Refining a minibinder against a bacterial LPS-assembly lipoprotein

The target was an LPS-assembly lipoprotein from Rhodobacterales, or possibly one domain of it. The site lay along the edge and face of a beta sheet, with a small helical contribution alongside.

Target sequence: MSSFNRRLFLTSAIAGFALAGCGFTPVHGPGGSAEGLRGAVTIAAPNDENGYAFVKRMEERLGRNLTAPYSLAYTITTRTEGVGVTPRQEITRTQVLGAVEFTVTSVATGEVIEKGTVSNFTSYSTEGSTVSTAAVERDANRRLMVLLADQITTRFLATFSGWSE

Starting minibinder, 65 residues: MNEFEYGQYTVKYYRDEDGNYYFEIYDKETNDELASLLFPYEGETFEEVFERAFDFYLDFVKKKQ

Predicted starting complex, target first:
């Protein structure tokens, strides 16, 4: 060991290495970027079948808390389109297109924290009986609501750490 | 990375396992993500599927509930 200057320099480098060399990726904030998201959002009550499916999935992902520090408002719109034409010009599949416009608001300040739009689609066969088609259409709408809810909650996982800044 | 500018927006796009298009729309100045659109692909050109997706998004935003 030739000098104290080299020892101080190596100690500083080792300390930096120890922080980076544990095999863990440090995450800023309390326990991680998405820590505390569960229970942090009050989701507006639904008023139709699509809204119930959407909220059910949102609450499965985010928990249910009627007095959370943030509130989520949303508007759900769907549209159906026929696709897939037989040689006789008959539609063989239908797509359900859906979008959710959402706004996250701080309950304490009334400020908009995050807003945006997500869209997705599902499809189903229209070559069945009318009764079979109605059940399949209802299922396609339900699946679409799950997809839209998952898109939003996945976005929240990435953005939640910035909501309190 | 598949990315282009479209007016005041930056658009990123990807294809999923089924060949459908996923568009992410950002404000060019703030870089805020405004929308994430998964949209069906039915064999059109890229320009056609993007125009359908973007028109759907704009129409939804304009209609205001």

All structures and judgments of binding here were computed, and none was checked by experiment.

In the starting model, the binder's fourth strand paired with target Thr117 and Ser119 through backbone hydrogen bonds, while its helix laid aromatic side chains across the sheet. Each design was made from, and compared with, the best one so far, called the baseline.

The first design combined Glu42Pro and Phe56Asp. Loop residue Glu42 had grazed target Val83 and Gln95, while helical Phe56 had rested on target Arg79, Leu97 and Ala99. The design scored below the baseline and could not be placed reliably on the target. Putting a charge against a largely nonpolar patch was a plausible cause, though proline may also have strained the loop.

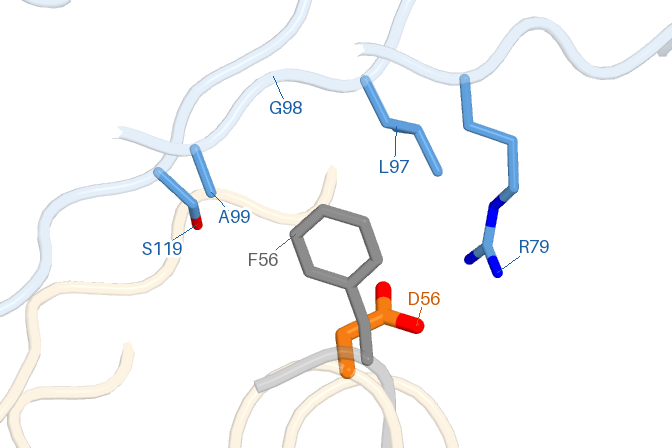
Phe56Asp overlaid on the earlier pose near target Arg79, Leu97 and Ala99, with the old side chain gray, the new one orange and target residues blue. The close-ups each come from a single predicted structure, whose polar contacts are dashed; a bond that most other predictions lack is treated as absent in the text.

Next came Leu34Phe and Phe39Ile in the fourth strand, where Leu34 had paired with the backbone of target Thr117 and Phe39 had touched target Leu97. Predicted affinity hardly changed, and neither mutation was kept. In a shifted pose, Phe34 preserved the pairing and reached target Arg155, but binder Glu33 lost hold of that arginine and Ile39 only brushed target Phe121. Gains and losses may have cancelled.

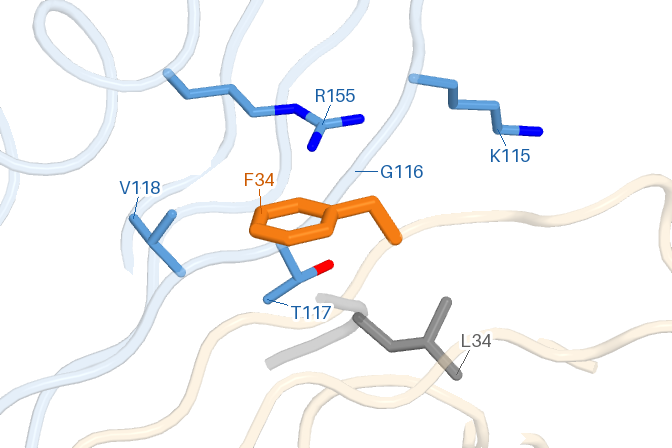
Leu34Phe beside target Lys115, Thr117 and Arg155.

Asp59Asn altered a helix residue that had no stable contact with the target. This design scored far above the starting one and became the baseline. Asn59 made no steady contact either, but the binder shifted: its Phe60 left target Ala99 and gained Thr78 and Arg79, while its Val61 settled onto Ala99. Removing a negative charge may have helped the helix seat itself, an indirect effect.

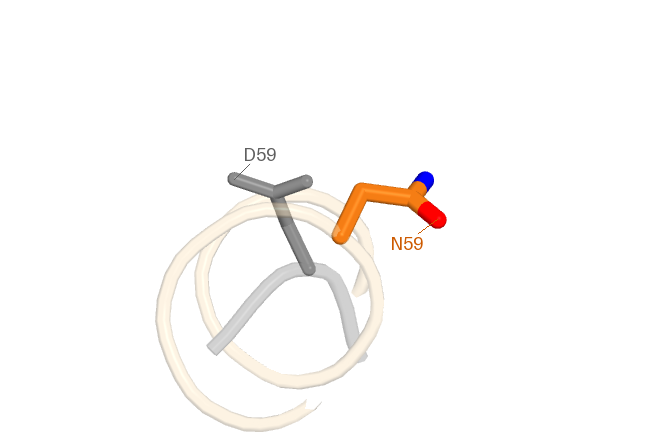
Asp59Asn, with no target residue near enough to draw.

Asn2Gln, in the first strand, was then paired with Asn59Glu. Neither asparagine had held a target contact. The modelled interaction got much weaker. Although Glu59 formed a salt bridge with target Arg79, the pose moved, breaking the bridge from binder Lys62 to target Glu101 and the recently gained contacts with target Thr78 and Ala99. Both acids had now fared worse than asparagine at position 59, suggesting that negative charge was unwelcome there, though Gln2 was never tested alone.

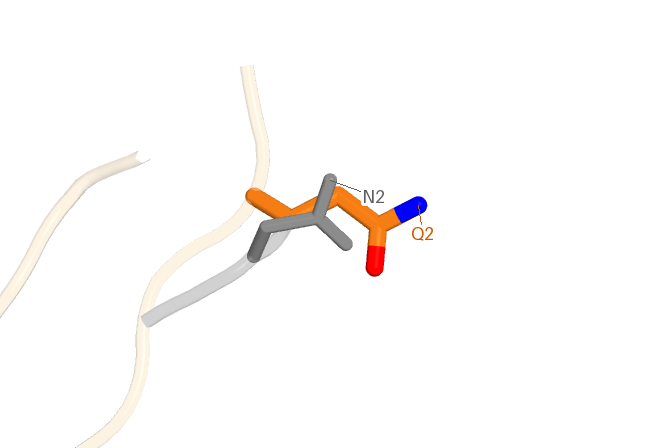
Asn2Gln, with no target residue within drawing distance.

Ala35Ile enlarged a fourth-strand side chain that had sat against target Thr117. Predicted affinity decreased sharply, and no dependable pose emerged. A branched side chain probably needed more room than this spot between the partners allowed.

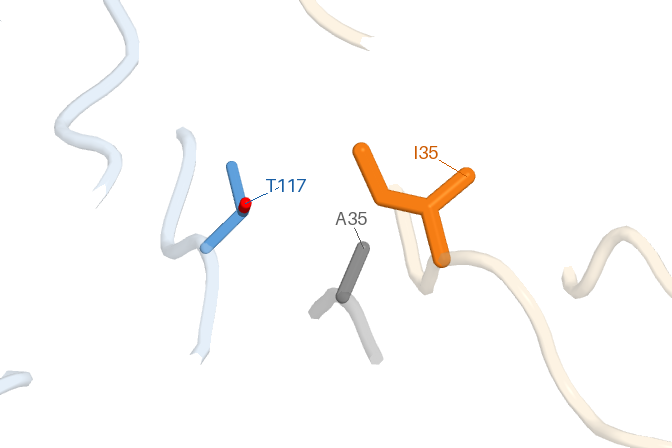
Ala35Ile next to target Thr117.

Pro40Met and Phe56Glu replaced a loop proline lying on target Gln95, Leu97 and Phe121, and the ring covering target Arg79, Leu97 and Ala99. The result scored far below the baseline. The binder adopted a different pose, with Met40 against target Ser125 and Val136, and Glu56 bonded to target Arg93 and Ser123. These contacts apparently could not replace the original packing. Both designs with an acid at position 56 had lost ground, although each carried a second mutation.

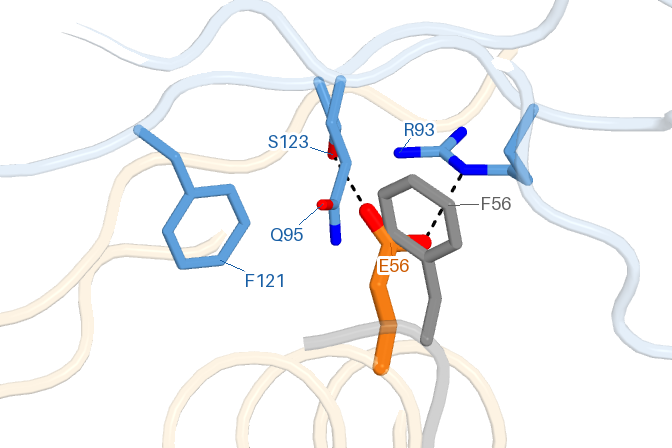
Phe56Glu near target Arg93, Gln95, Phe121 and Ser123, with the old binder overlaid on the new pose.

Another design joined Lys12Tyr, at a second-strand position without steady target contact, to Phe60Glu, whose original ring had leaned on target Thr78 and Arg79. It was predicted to bind much more weakly. Tyr12 stayed off the target and Glu60 formed a salt bridge with Arg79, but binder Val61 lost target Ala99 and Glu101. Despite some gains elsewhere, a charge pair seemed a poor substitute for aromatic packing.

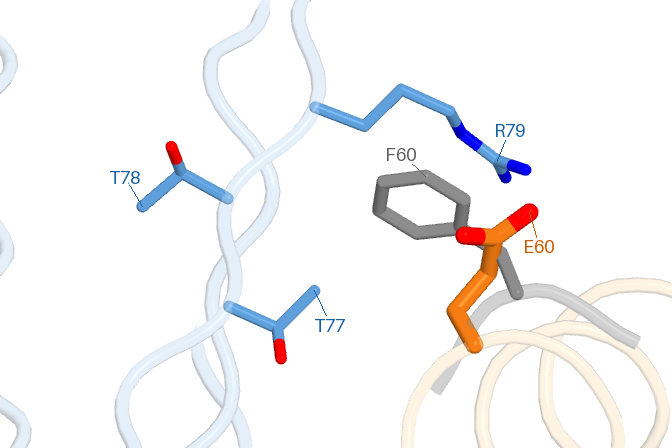
Phe60Glu with target Thr77, Thr78 and Arg79.

Asn31Glu added charge at a loop position that had not engaged the target. The design scored about level with the baseline and was set aside. Binder Phe56 picked up target Gly98, but Glu31 found no partner, which probably explained the tolerance.

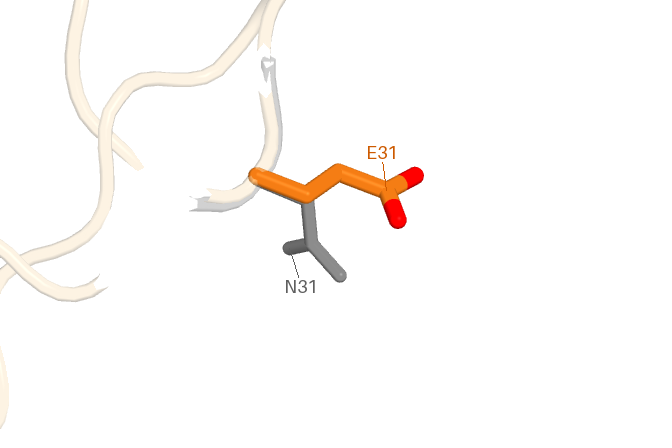
Asn31Glu, with the old binder overlaid on the new pose and no target residue close enough to show.

Asn20Tyr and Leu38Ser followed. Third-strand Asn20 had touched target Phe121, while fourth-strand Leu38 had paired with target Ser119 and lain against Asn120. The modelled interaction became far weaker, leaving no trustworthy pose. Tyrosine may have crowded Phe121, or serine may have supported the strand poorly; the two effects could not be separated.

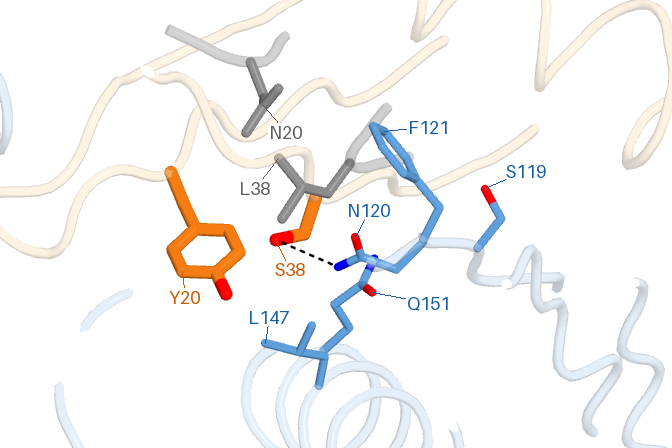
Leu38Ser and Asn20Tyr among target Ser119, Asn120, Phe121 and Gln151.

Glu33Tyr and Leu34His changed the entry to the fourth strand, where the old residues had made backbone hydrogen bonds to target Arg155 and Thr117, respectively. Predicted affinity increased, and both mutations joined Asn59 in the baseline. Tyr33 nestled against target Phe102, Gly116 and Arg155 and hydrogen-bonded to the Thr117 backbone, while His34 maintained the pairing. Tyrosine offers both a broad ring and a hydroxyl, which plausibly suited this mixed surface, but neither mutation was tested alone.

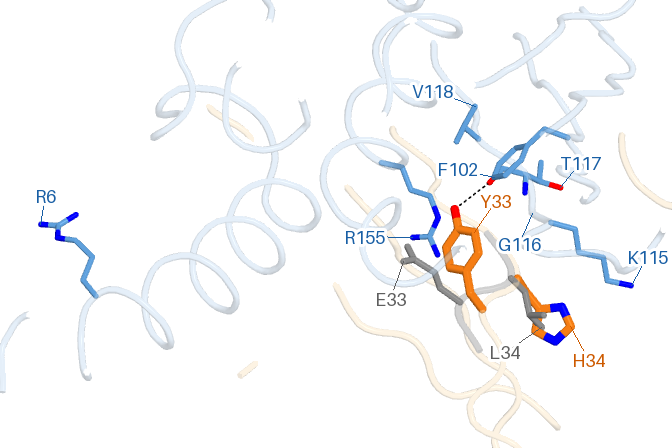
Glu33Tyr and Leu34His with target Phe102, Gly116, Thr117 and Arg155.

Tyr26Phe came together with Glu42Gln. Third-strand Tyr26 had no lasting target contact, whereas Glu42 by now formed a salt bridge with target Arg93 and a hydrogen bond with Gln95. The pair scored far below the baseline, and the binder's placement became uncertain. Losing the charge pair may have mattered, as may losing a hydroxyl that served the binder's own fold.

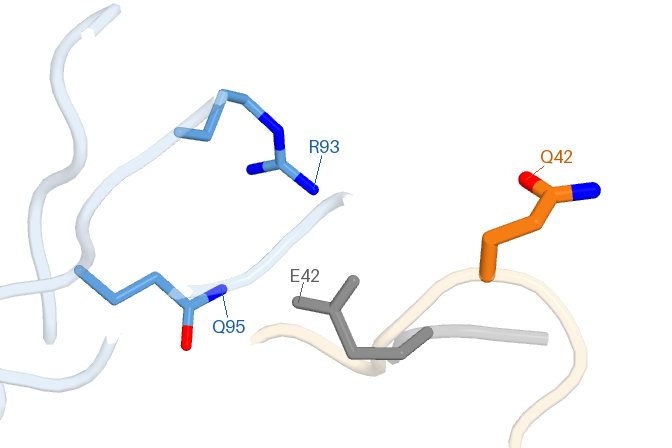
Glu42Gln overlaid on the earlier pose beside target Arg93 and Gln95.

Tyr14Val and Leu38Gln changed a second-strand residue outside the interface and the leucine contacting target Ser119 and Asn120. This design was predicted to bind more tightly and became the baseline. Gln38 kept leucine's contacts, and Val14 made none. Binder Glu42 lost its hydrogen bond to target Gln95 and approached the like-charged target Glu81, so the contacts did not explain the gain.

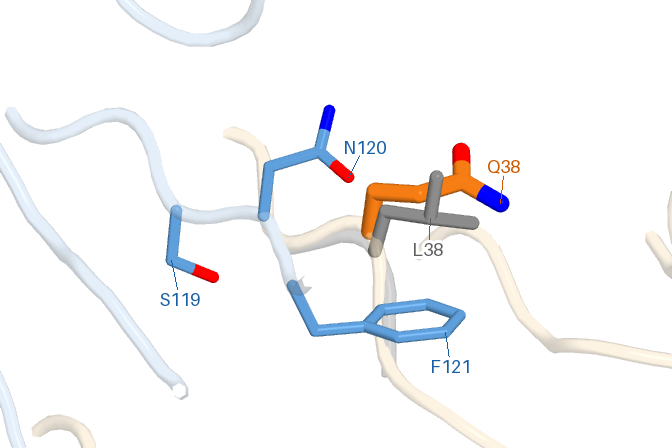
Leu38Gln near target Ser119, Asn120 and Phe121, with the old binder overlaid on the new pose.

Arg15Pro and His34Phe replaced a second-strand arginine with no steady target partner and the histidine paired with target Thr117. Predicted affinity decreased, although contacts at both positions were unchanged. Proline lacks the backbone hydrogen used in sheet pairing and may have disturbed the fold. Phe34 had been tolerated earlier, but beside a different neighbor, so it could have contributed too.

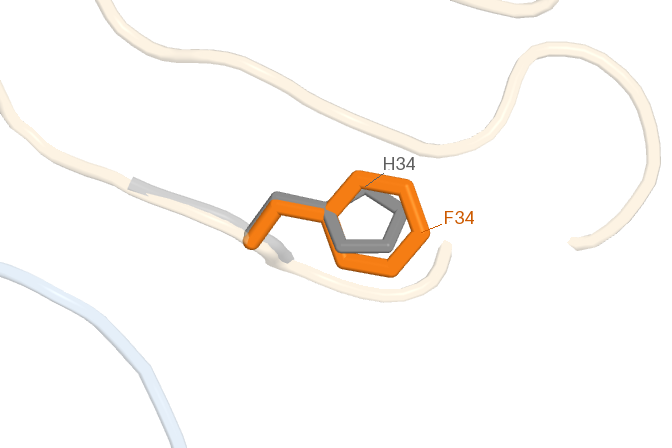
His34Phe, with no target residue drawn.

Asn2Asp and the loop mutation Glu17Gln both affected positions without regular target contacts. The modelled interaction stayed about as strong, and the baseline stood. The new residues also remained unengaged, consistent with charge simply moving around the exposed surface.

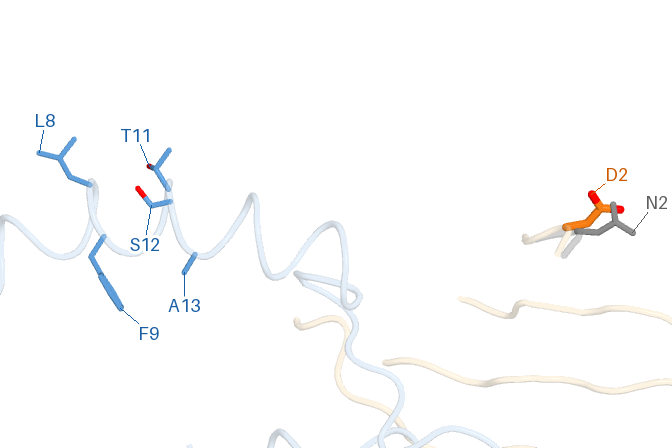
Asn2Asp with target Leu8, Phe9, Thr11 and Ser12.

Gln38His revisited the residue that paired with target Ser119 and touched Asn120. Predicted affinity was essentially unchanged, so glutamine stayed. In a shifted pose, His38 added a hydrogen bond to target Asn120 and contact with Phe121, and binder Gln65 bonded to target Glu101. The extra contacts brought no clear benefit, perhaps because the backbone pairing mattered more.

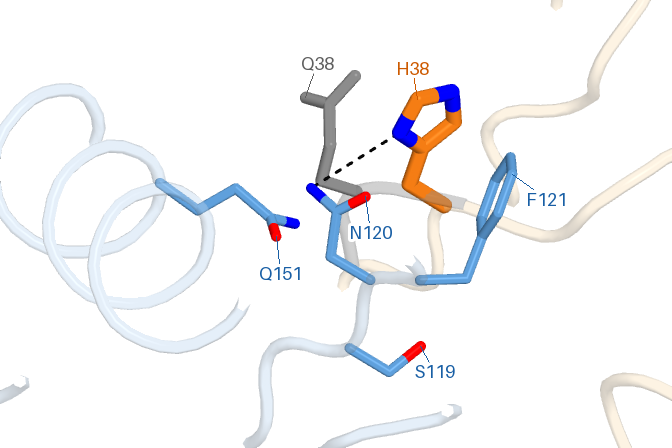
Gln38His beside target Ser119, Asn120, Phe121 and Gln151.

Glu5Pro and Tyr57Glu altered a first-strand residue clear of the interface and a helix tyrosine resting on target Thr117. The design was predicted to bind far more weakly and had no reliable pose. Lost aromatic packing, a strand disrupted by proline, or both could have been responsible.

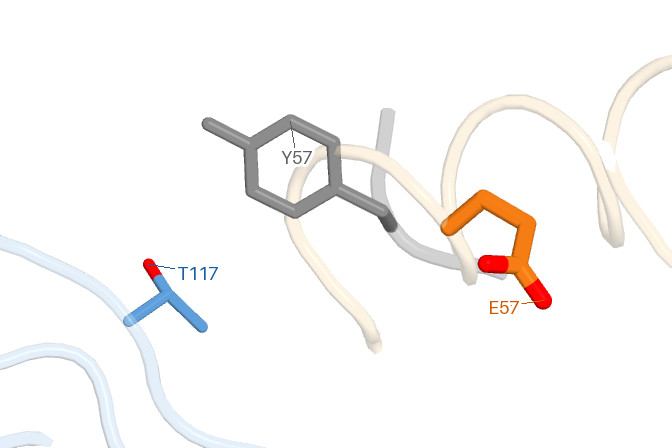
Tyr57Glu next to target Thr117.

The best design overall carried Tyr14Val, Glu33Tyr, Leu34His, Leu38Gln and Asp59Asn. It scored far above the start, with a confidently predicted interface.

Final sequence: MNEFEYGQYTVKYVRDEDGNYYFEIYDKETNDYHASLQFPYEGETFEEVFERAFDFYLNFVKKKQ

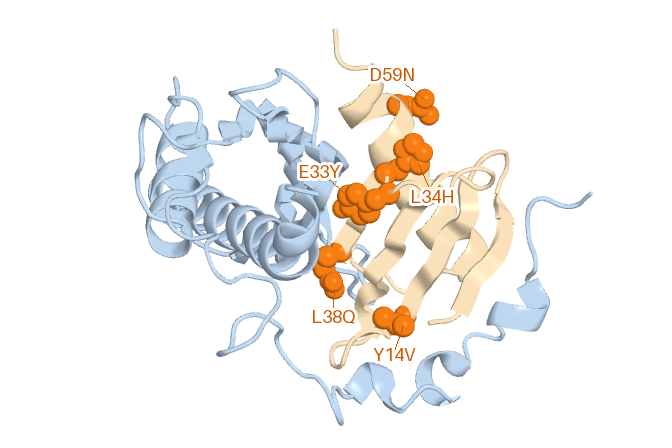
The final complex, with the target pale blue, the binder pale orange and side chains that differ from the start as orange spheres.

Against this target, the predictions favored a binder that paired the backbone of positions 34, 36 and 38 with target Thr117 and Ser119. Along that strand, they preferred a small alanine at 35 and accepted leucine, glutamine or histidine at 38. Tyr33, introduced with His34, covered the surface by target Phe102 and Arg155, while binder Asn20, Phe39 and Pro40 met the patch around target Leu97 and Phe121. On the helix, the favored pattern was aromatic rings at 56, 57 and 60, a compact nonpolar Val61, Lys62 opposite target Glu101, and neutral asparagine at 59.

The predictions disfavored branched bulk at binder position 35 and an acid at 59. With less certainty, because the mutations came in pairs, they also argued against acids in place of the helix aromatics, prolines in strands, tyrosine at 20 with serine at 38, and replacing Pro40 or Glu42. New salt bridges did not rescue designs that gave up packing on the target's sheet.